The target is an RNA polymerase sigma factor from Bacillota, or possibly one domain of it. Sigma factors direct bacterial RNA polymerase to promoters.

Target sequence: MDVSSIADWLSLFFQGVEAVDHELTLLIKEARGGSEEAFSALVSRYKGQVFRHAYAMMNDRGEAEDVAQEAFVKAFYSLSKLDNDFAFVSWLTRIVSNLCYDRLKKNKKNKYVQMENLEQNSLRHSSSPIDSSNTKLIIQEAMKKLSFEHRSALVLRDVQGYSYEEISGILKIPIGTVKSRINTARGILKKELSRGDENE

The binder is a nanobody, numbered sequentially along its chain.

Starting sequence: QVQLAESGGGLVQPGGSLRLSCSASGGNGSIIDMGWYRQAPGKQRELVASILLFLKGATNYADSVKGRFTISRDNVEKRVYLEMNNLKPEDTAVYYCNAESFIDDYWGQGTQVTVSS

Here is the predicted structure of the unmutated complex.
Amino acid sequence: MDVSSIADWLSLFFQGVEAVDHELTLLIKEARGGSEEAFSALVSRYKGQVFRHAYAMMNDRGEAEDVAQEAFVKAFYSLSKLDNDFAFVSWLTRIVSNLCYDRLKKNKKNKYVQMENLEQNSLRHSSSPIDSSNTKLIIQEAMKKLSFEHRSALVLRDVQGYSYEEISGILKIPIGTVKSRINTARGILKKELSRGDENE
Amino acid sequence: QVQLAESGGGLVQPGGSLRLSCSASGGNGSIIDMGWYRQAPGKQRELVASILLFLKGATNYADSVKGRFTISRDNVEKRVYLEMNNLKPEDTAVYYCNAESFIDDYWGQGTQVTVSS
Repeated sequence: MDVSSIADWLSLFFQGVEAVDHELTLLIKEARGGSEEAFSALVSRYKGQVFRHAYAMMNDRGEAEDVAQEAFVKAFYSLSKLDNDFAFVSWLTRIVSNLCYDRLKKNKKNKYVQMENLEQNSLRHSSSPIDSSNTKLIIQEAMKKLSFEHRSALVLRDVQGYSYEEISGILKIPIGTVKSRINTARGILKKELSRGDENE
Repeated sequence: QVQLAESGGGLVQPGGSLRLSCSASGGNGSIIDMGWYRQAPGKQRELVASILLFLKGATNYADSVKGRFTISRDNVEKRVYLEMNNLKPEDTAVYYCNAESFIDDYWGQGTQVTVSS
């Protein structure tokens, strides 16, 4: 596998890289003003991006659907807390990240009562461009080796396509920390994906 | 795999009313949005109305039907209705039920609505 293209691999597998769409500033303004029609349009526009983020973090379709729905529910009831229209996407992204954190923290506490095959059953008929069960398992196991902090930075960069500056703002960490987390995460994945190829 | 069952189409005079119904069954994913699209001969399929199946049911309407059509839902049965009032000849089309999850779209077979004197 071409190790210089880990980001390309993640983008293809998770159908990522379509980054922030700033053309919707008017729609966001209308939704902040109380338009339910505008909010419905925002859900339609961002449902795929929100799901892909959650799925890359949770590695379970059912958990990702639950996170995505809860993110839009929280957004709906918290829209007045948004400082300006240009912050909507990063604000929504932070909601998704926090929900993923909370669920992963709970899953870690309950791992011995967790059904071992739940994640495998929830991935049937994935919409990923790379949808072989063998490739999927390899990527899933590699992503599981990442800490939450490394995985979060990697997903925002290589699946969602945010700049380092945007990621720094979303995660509330210094830009140098963003760069180091992404570099470390890519290194870990490179090693794990090479091992996955050998185990086939 | 989600299956959609549509009903309520037919022939009606201008100014008349129809009520379309669509139910969703099956599938493993959560349906988050349902609605109606229409396609007249030689034209592109266009959104008519949609409604979220979560939250308080935020709706979206095409400008051409606002004030005349009303979409509503029954989340218990995963069913949506389109009340079409003051129908015009330009509303003549095949109407398709649509259901969406976060990653998949599902479509009904379509039901003909014809508005003609």

The site is a helical surface of the target between Glu36 and Tyr77. It mixes hydrophobic residues (Phe39, Val43, Phe51, Ala68, Phe72, Val73, Phe76) with charged ones (Glu36, Glu37, Lys47, Arg61, Glu65). All structures and binding effects here are computed, not measured. Each mutant is compared with the baseline, the best design so far.

## Mutant 1

Problem: The binder's Asp33 (CDR1) has no stable target contact, while Ile103 (CDR3) packs against the target's Phe51 and Arg61. Is D33S/I103V expected to increase affinity?

Solution: Yes, an increase is expected, and this becomes the baseline. Ser33 also lacks stable contact, and the smaller Val103 keeps only Phe51. The contacts do not explain the gain, and neither change can be credited alone.

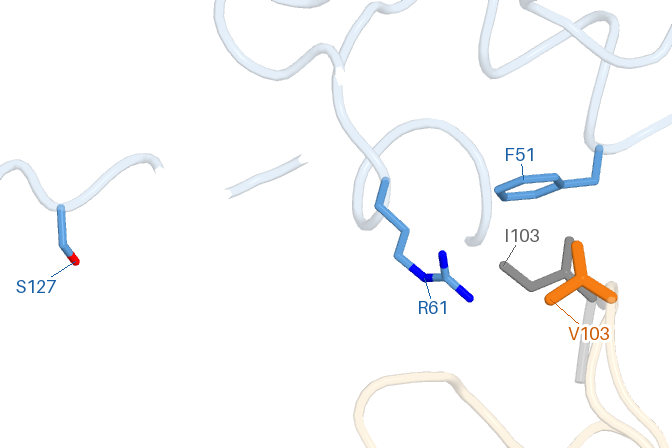
I103V near the target's Phe51, Arg61 and Ser127, with the old side chain gray, the new one orange and target residues blue. Only one of the repeated predictions is pictured each time, with dashes for its possible hydrogen bonds; some don't hold up in repeat predictions, and the text doesn't count them.

## Mutant 2

Problem: Lys56 in CDR2 grazes the target's Tyr77. Should K56P be considered a gain-of-binding variant?

Solution: Yes, it is predicted to gain binding and is carried forward. Pro56 only brushes the target's Phe76 and Tyr77, so the benefit may come from proline's ring restraining the loop backbone.

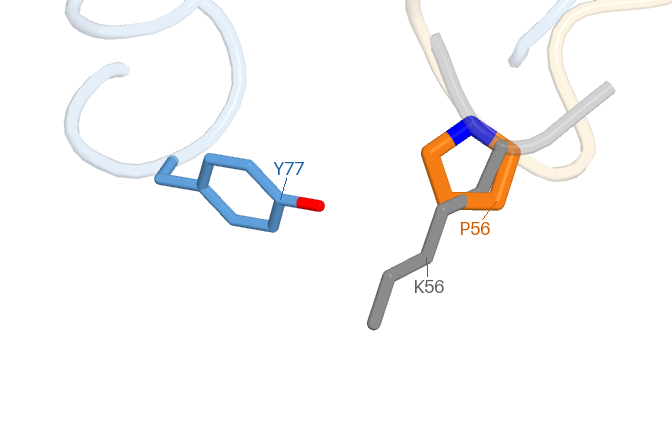
K56P beside the target's Tyr77.

## Mutant 3

Problem: Leu55 (CDR2) packs against the target's Phe39, Val73 and Phe76, and the backbone of Ser101 (CDR3) hydrogen-bonds to its Lys47. Is L55W/S101W expected to be affinity-enhancing or affinity-reducing?

Solution: It is expected to be strongly reducing, so the baseline stands. Trp55 keeps only Phe76. Trp101 retains the backbone bond, and the binder's Ile32 and Phe102 add contacts with Lys47, but its Glu100 loses a salt bridge to that lysine. Either bulky ring could be disturbing the fit.

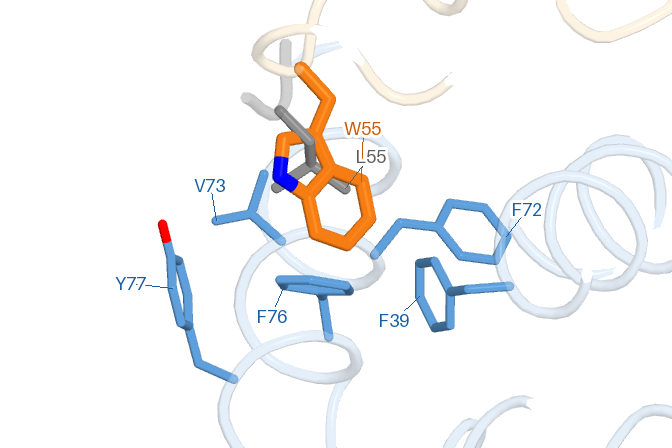
L55W among the target's Phe39, Val73 and Phe76.

## Mutant 4

Problem: Phe54 (CDR2) rests against the target's Gln69, Phe72 and Val73, and Asp104 (CDR3) forms a salt bridge with its Arg61. Is F54L/D104W worth making?

Solution: Probably not; binding is predicted to fall sharply. Leu54 reaches only Gln69, and Trp104 merely skims Arg61. The lost aromatic packing and the lost charge pair may both contribute.

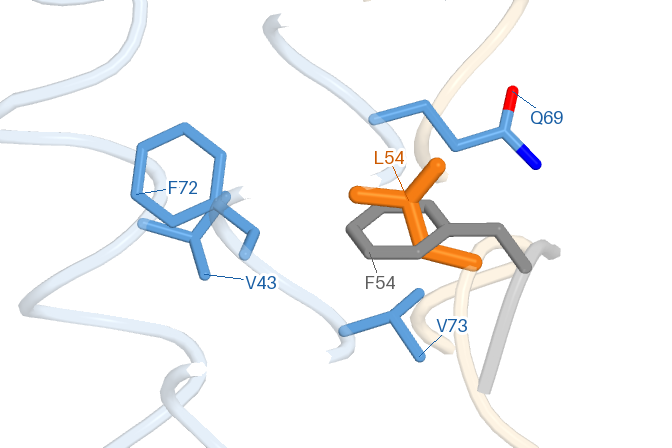
F54L near the target's Gln69, Phe72 and Val73.

## Mutant 5

Problem: Phe54 meets the target's Gln69, Phe72 and Val73, while Thr59 (CDR2) lightly touches its Glu36, Glu37 and Ser40. Is F54P/T59F expected to increase affinity?

Solution: No; a large decrease is expected. Phe59 stays as peripheral as the threonine, and Pro54 keeps only Gln69. Losing Phe72 and Val73 again is the likelier cause, though the changes are not separated.

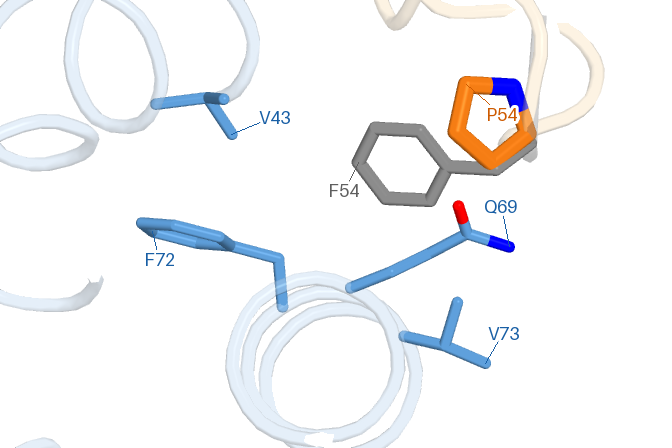
F54P near the target's Gln69, Phe72 and Val73.

## Mutant 6

Problem: Besides Phe54 on the target's Gln69, Phe72 and Val73, CDR2 has Gly57 grazing its Glu36. Should F54Y/G57E be considered a gain-of-binding variant?

Solution: No, it is predicted to lose binding. Tyr54 just brushes Gln69, and the binder's Leu55 loses its packing, although Pro56 settles against the target's Phe76. The added hydroxyl may suit this hydrophobic patch poorly. Alternatively, Glu57 may disturb the loop by replacing a flexible glycine and putting negative charge near Glu36.

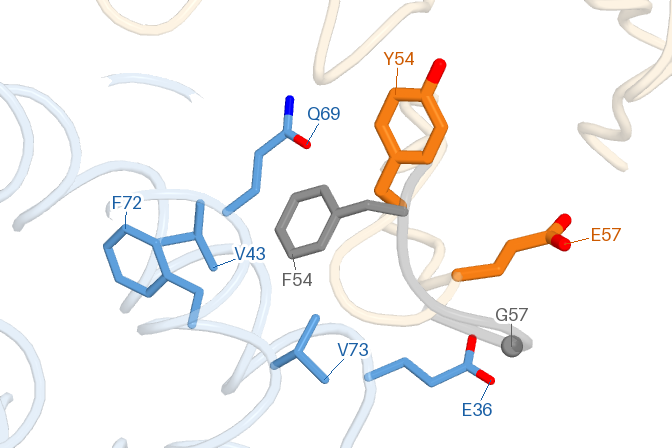
F54Y/G57E with the target's Glu36, Gln69, Phe72 and Val73.

## Mutant 7

Problem: Ser30 in CDR1 makes slight contact with the target's Glu65. Is S30T expected to be affinity-enhancing or affinity-reducing?

Solution: It is expected to be neither, and is not kept. Thr30 hydrogen-bonds to Glu65 through backbone and side chain, and the binder's Asp105 gains a salt bridge to the target's Lys47. Such polar contacts may only repay the cost of displacing water.

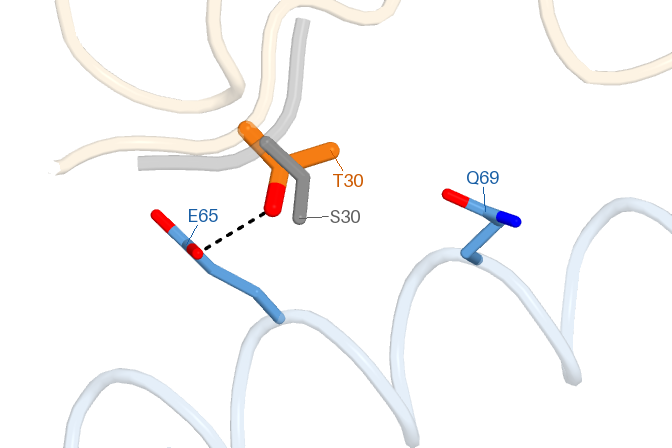
S30T beside the target's Glu65 and Gln69.

## Mutant 8

Problem: Ala58 (CDR2) skims the target's Glu36 and Ser40. Phe102 (CDR3) nestles among its Lys47, Phe51, Glu65, Ala68, Gln69 and Phe72. Is A58T/F102I worth making?

Solution: Probably not; binding is predicted to fall. Thr58 packs against Glu36 and Phe76, and the binder's Ile32 reaches Gln69, but Ile102 gives up Lys47, Gln69 and Phe72. A branched side chain probably cannot fill the space that the flat ring spans.

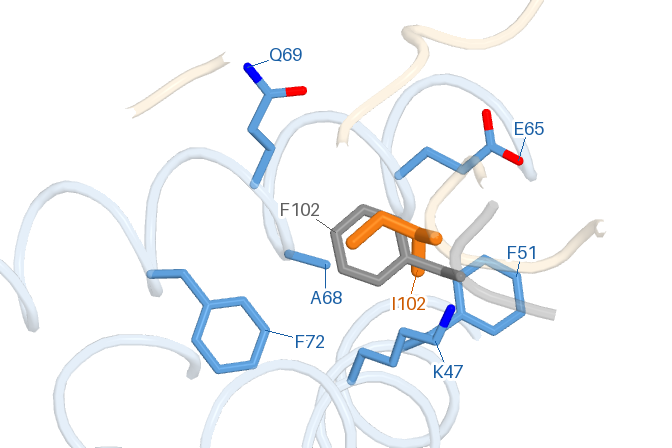
F102I among the target's Lys47, Phe51, Glu65, Ala68, Gln69 and Phe72.

## Mutant 9

Problem: Glu100 in CDR3 forms a salt bridge with the target's Lys47. Is E100Y expected to increase affinity?

Solution: No; a large decrease is expected, and the model cannot place the binder reliably. This lone change shows that the position matters, presumably because a bulky, neutral tyrosine cannot replace the carboxylate beside the lysine.

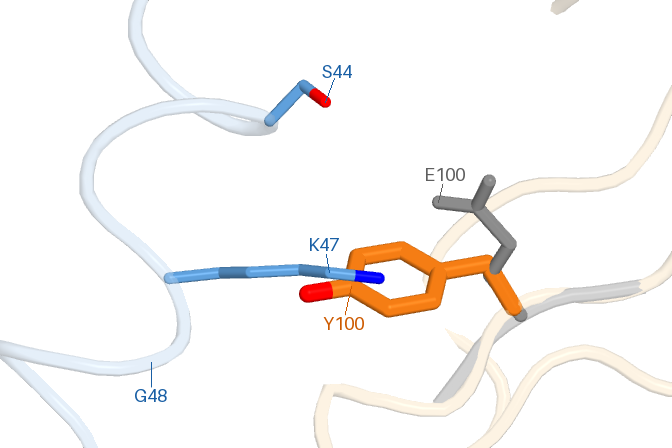
E100Y laid onto the baseline's pose, near the target's Ser44, Lys47 and Gly48.

## Mutant 10

Problem: Leu55 lies against the target's Phe39, Val73 and Phe76, and Asp104 pairs with its Arg61. Should L55F/D104R be considered a gain-of-binding variant?

Solution: No, it is predicted to lose binding. Phe55 contacts Phe76 and Tyr77 but, like tryptophan, misses Phe39 and Val73. Arg104 loses the salt bridge and only grazes the target's Lys47. Poor ring fit or positive charge near basic residues could be responsible.

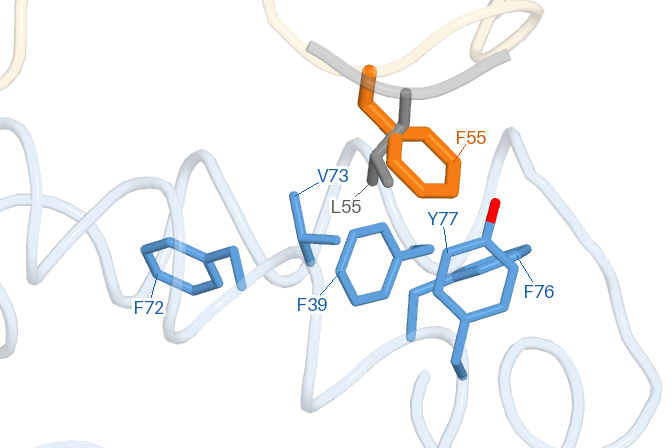
L55F among the target's Phe39, Val73, Phe76 and Tyr77.

## Mutant 11

Problem: The baseline still has Ser30, lightly touching the target's Glu65. Is S30I expected to be affinity-enhancing or affinity-reducing?

Solution: It is expected to be neither, so serine stays. Ile30 makes a backbone hydrogen bond to Glu65 and packs against the target's Glu65 and Asp66. With polar and nonpolar side chains faring alike, this position seems permissive.

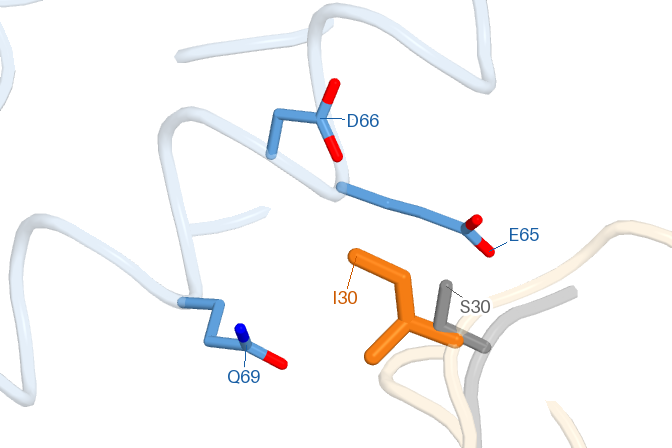
S30I beside the target's Glu65, Asp66 and Gln69.

## Mutant 12

Problem: The binder's Val103 sits against the target's Phe51. Is V103L worth making?

Solution: Not for binding; no change is expected, and valine stays. Leu103 also packs against Phe51, and the binder's Ile32 picks up the target's Lys47. Either aliphatic side chain appears to cover the phenylalanine adequately.

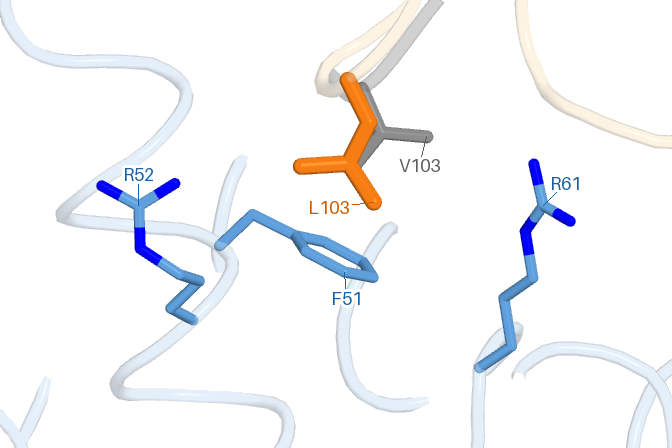
V103L near the target's Phe51, Arg52 and Arg61.

## Mutant 13

Problem: Ser30 brushes the target's Glu65, and Ala58 its Glu36 and Ser40. Is S30T/A58V expected to increase affinity?

Solution: Yes, an increase is expected, and this is the new baseline. Thr30 again hydrogen-bonds to Glu65, and Val58 packs against the target's Phe76. The binder's Asp105 pairs with Lys47, while Asp104 loses its bridge to Arg61. Since S30T alone was neutral, the gain likely comes from valine extending CDR2's hydrophobic contact.

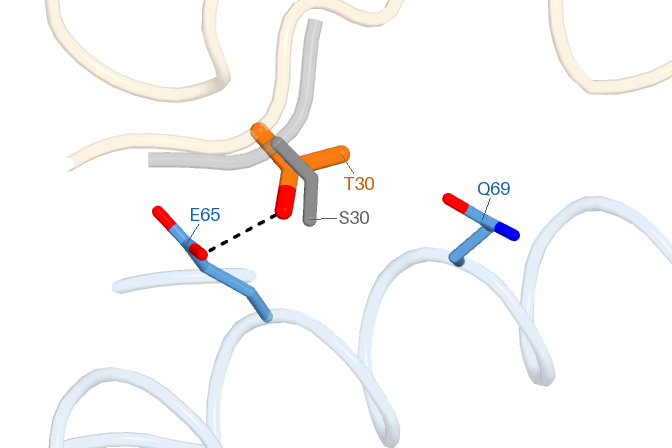
S30T with the target's Glu65 and Gln69.

## Mutant 14

Problem: The backbone of Ser101 bonds to the target's Lys47, and Phe102 is surrounded by its Lys47, Phe51, Glu65, Ala68, Gln69 and Phe72. Should S101P/F102E be considered a gain-of-binding variant?

Solution: No, it is predicted to lose much binding, and no trustworthy bound arrangement emerges. Proline could distort the bonded backbone, while glutamate would bring negative charge into a largely nonpolar pocket beside Glu65. Either might suffice.

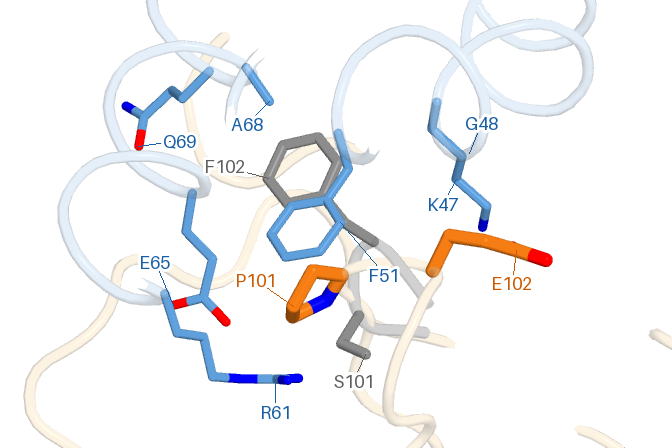
S101P/F102E near the target's Lys47, Phe51, Glu65, Ala68 and Gln69.

## Mutant 15

Problem: Thr30 hydrogen-bonds to the target's Glu65, and Leu55 now contacts its Phe39, Val73, Phe76 and Tyr77. Is T30S/L55I expected to be affinity-enhancing or affinity-reducing?

Solution: It is expected to be neither, so the baseline stands. Ser30 keeps the hydrogen bonds, and Ile55 loses only Tyr77. Unlike the aromatic replacements, isoleucine holds on to Phe39 and Val73, which may be why it is tolerated.

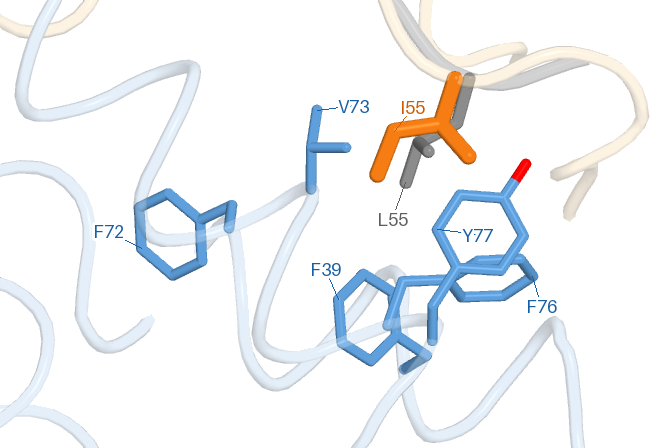
L55I among the target's Phe39, Val73, Phe76 and Tyr77.

## Mutant 16

Problem: Thr30 bonds to the target's Glu65 through backbone and side chain, and Pro56 grazes its Tyr77. Is T30S/P56L worth making?

Solution: Probably not; binding is predicted to fall steeply. Ser30 keeps only the side-chain bond, and Leu56 has no lasting target contact. Serine at position 30 was tolerated before, so suspicion falls on P56L, consistent with proline shaping CDR2.

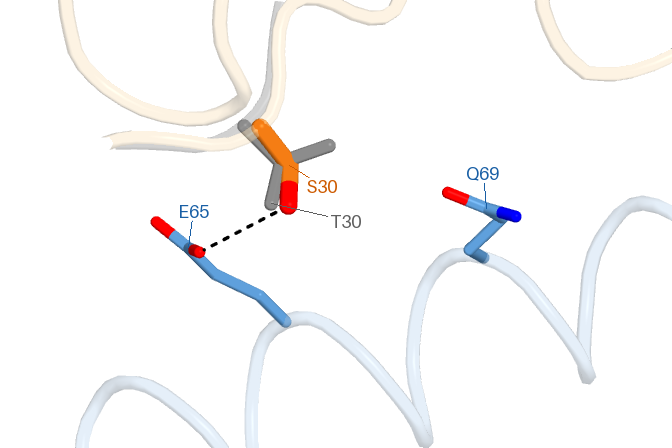
T30S beside the target's Glu65 and Gln69.

## Mutant 17

Problem: Gly29 (CDR1) skims the target's Arg61 and Glu65, while Phe102 packs among its Lys47, Phe51, Glu65, Ala68, Gln69 and Phe72. Is G29K/F102H expected to increase affinity?

Solution: No; a large decrease is expected. Lys29 places positive charge close to Arg61, and the smaller, more polar His102 keeps only Phe51, Glu65 and Ala68. Repulsion and poorer packing may both contribute.

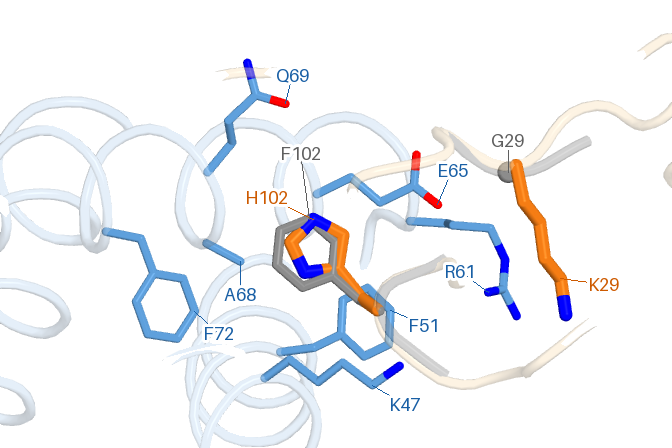
G29K/F102H with the target's Lys47, Phe51, Arg61, Glu65 and Phe72.

## What the target wants

The best design is mutant 13, which carries S30T/D33S/K56P/A58V/I103V. It is predicted to bind far better than the start, with a confidently modelled interface.

Final sequence: QVQLAESGGGLVQPGGSLRLSCSASGGNGTIISMGWYRQAPGKQRELVASILLFLPGVTNYADSVKGRFTISRDNVEKRVYLEMNNLKPEDTAVYYCNAESFVDDYWGQGTQVTVSS

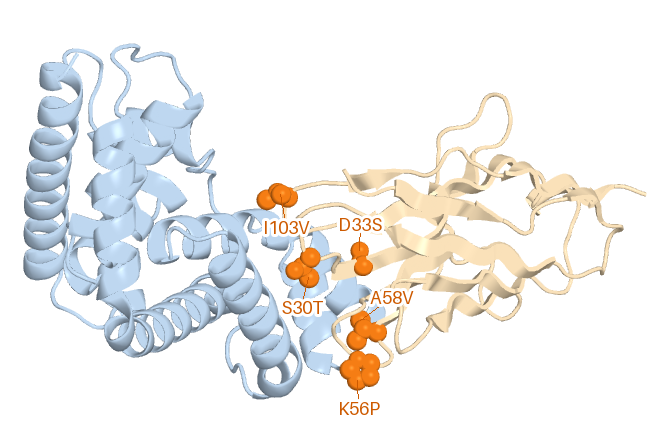
The final complex, with the target pale blue, the binder pale orange and side chains that differ from the start as orange spheres.

In CDR2, the predictions favor a close hydrophobic fit: Phe54 against the target's Gln69, Phe72 and Val73, leucine or isoleucine at 55 against its Phe39, Val73 and Phe76, and Val58 against Phe76. Proline is favored at 56, probably for loop shape.

In CDR3, they favor Glu100 paired with the target's Lys47, Ser101 with its backbone bonded to the same lysine, Phe102 spanning the pocket between the target's Phe51 and Phe72, and valine or leucine at 103. The binder's Leu52 on Phe39 and Val43, and its framework Asn60 and Lys66 on Glu37, also contribute contacts but are untested. Position 30 accepts serine, threonine or isoleucine, and extra contacts there bring no predicted gain by themselves.

The predictions argue against tyrosine at 100 and against giving up Pro56. They also disfavor replacing Phe54 or Phe102, putting aromatic rings at 55, and adding positive charge near the target's Arg61, although that evidence comes from paired changes.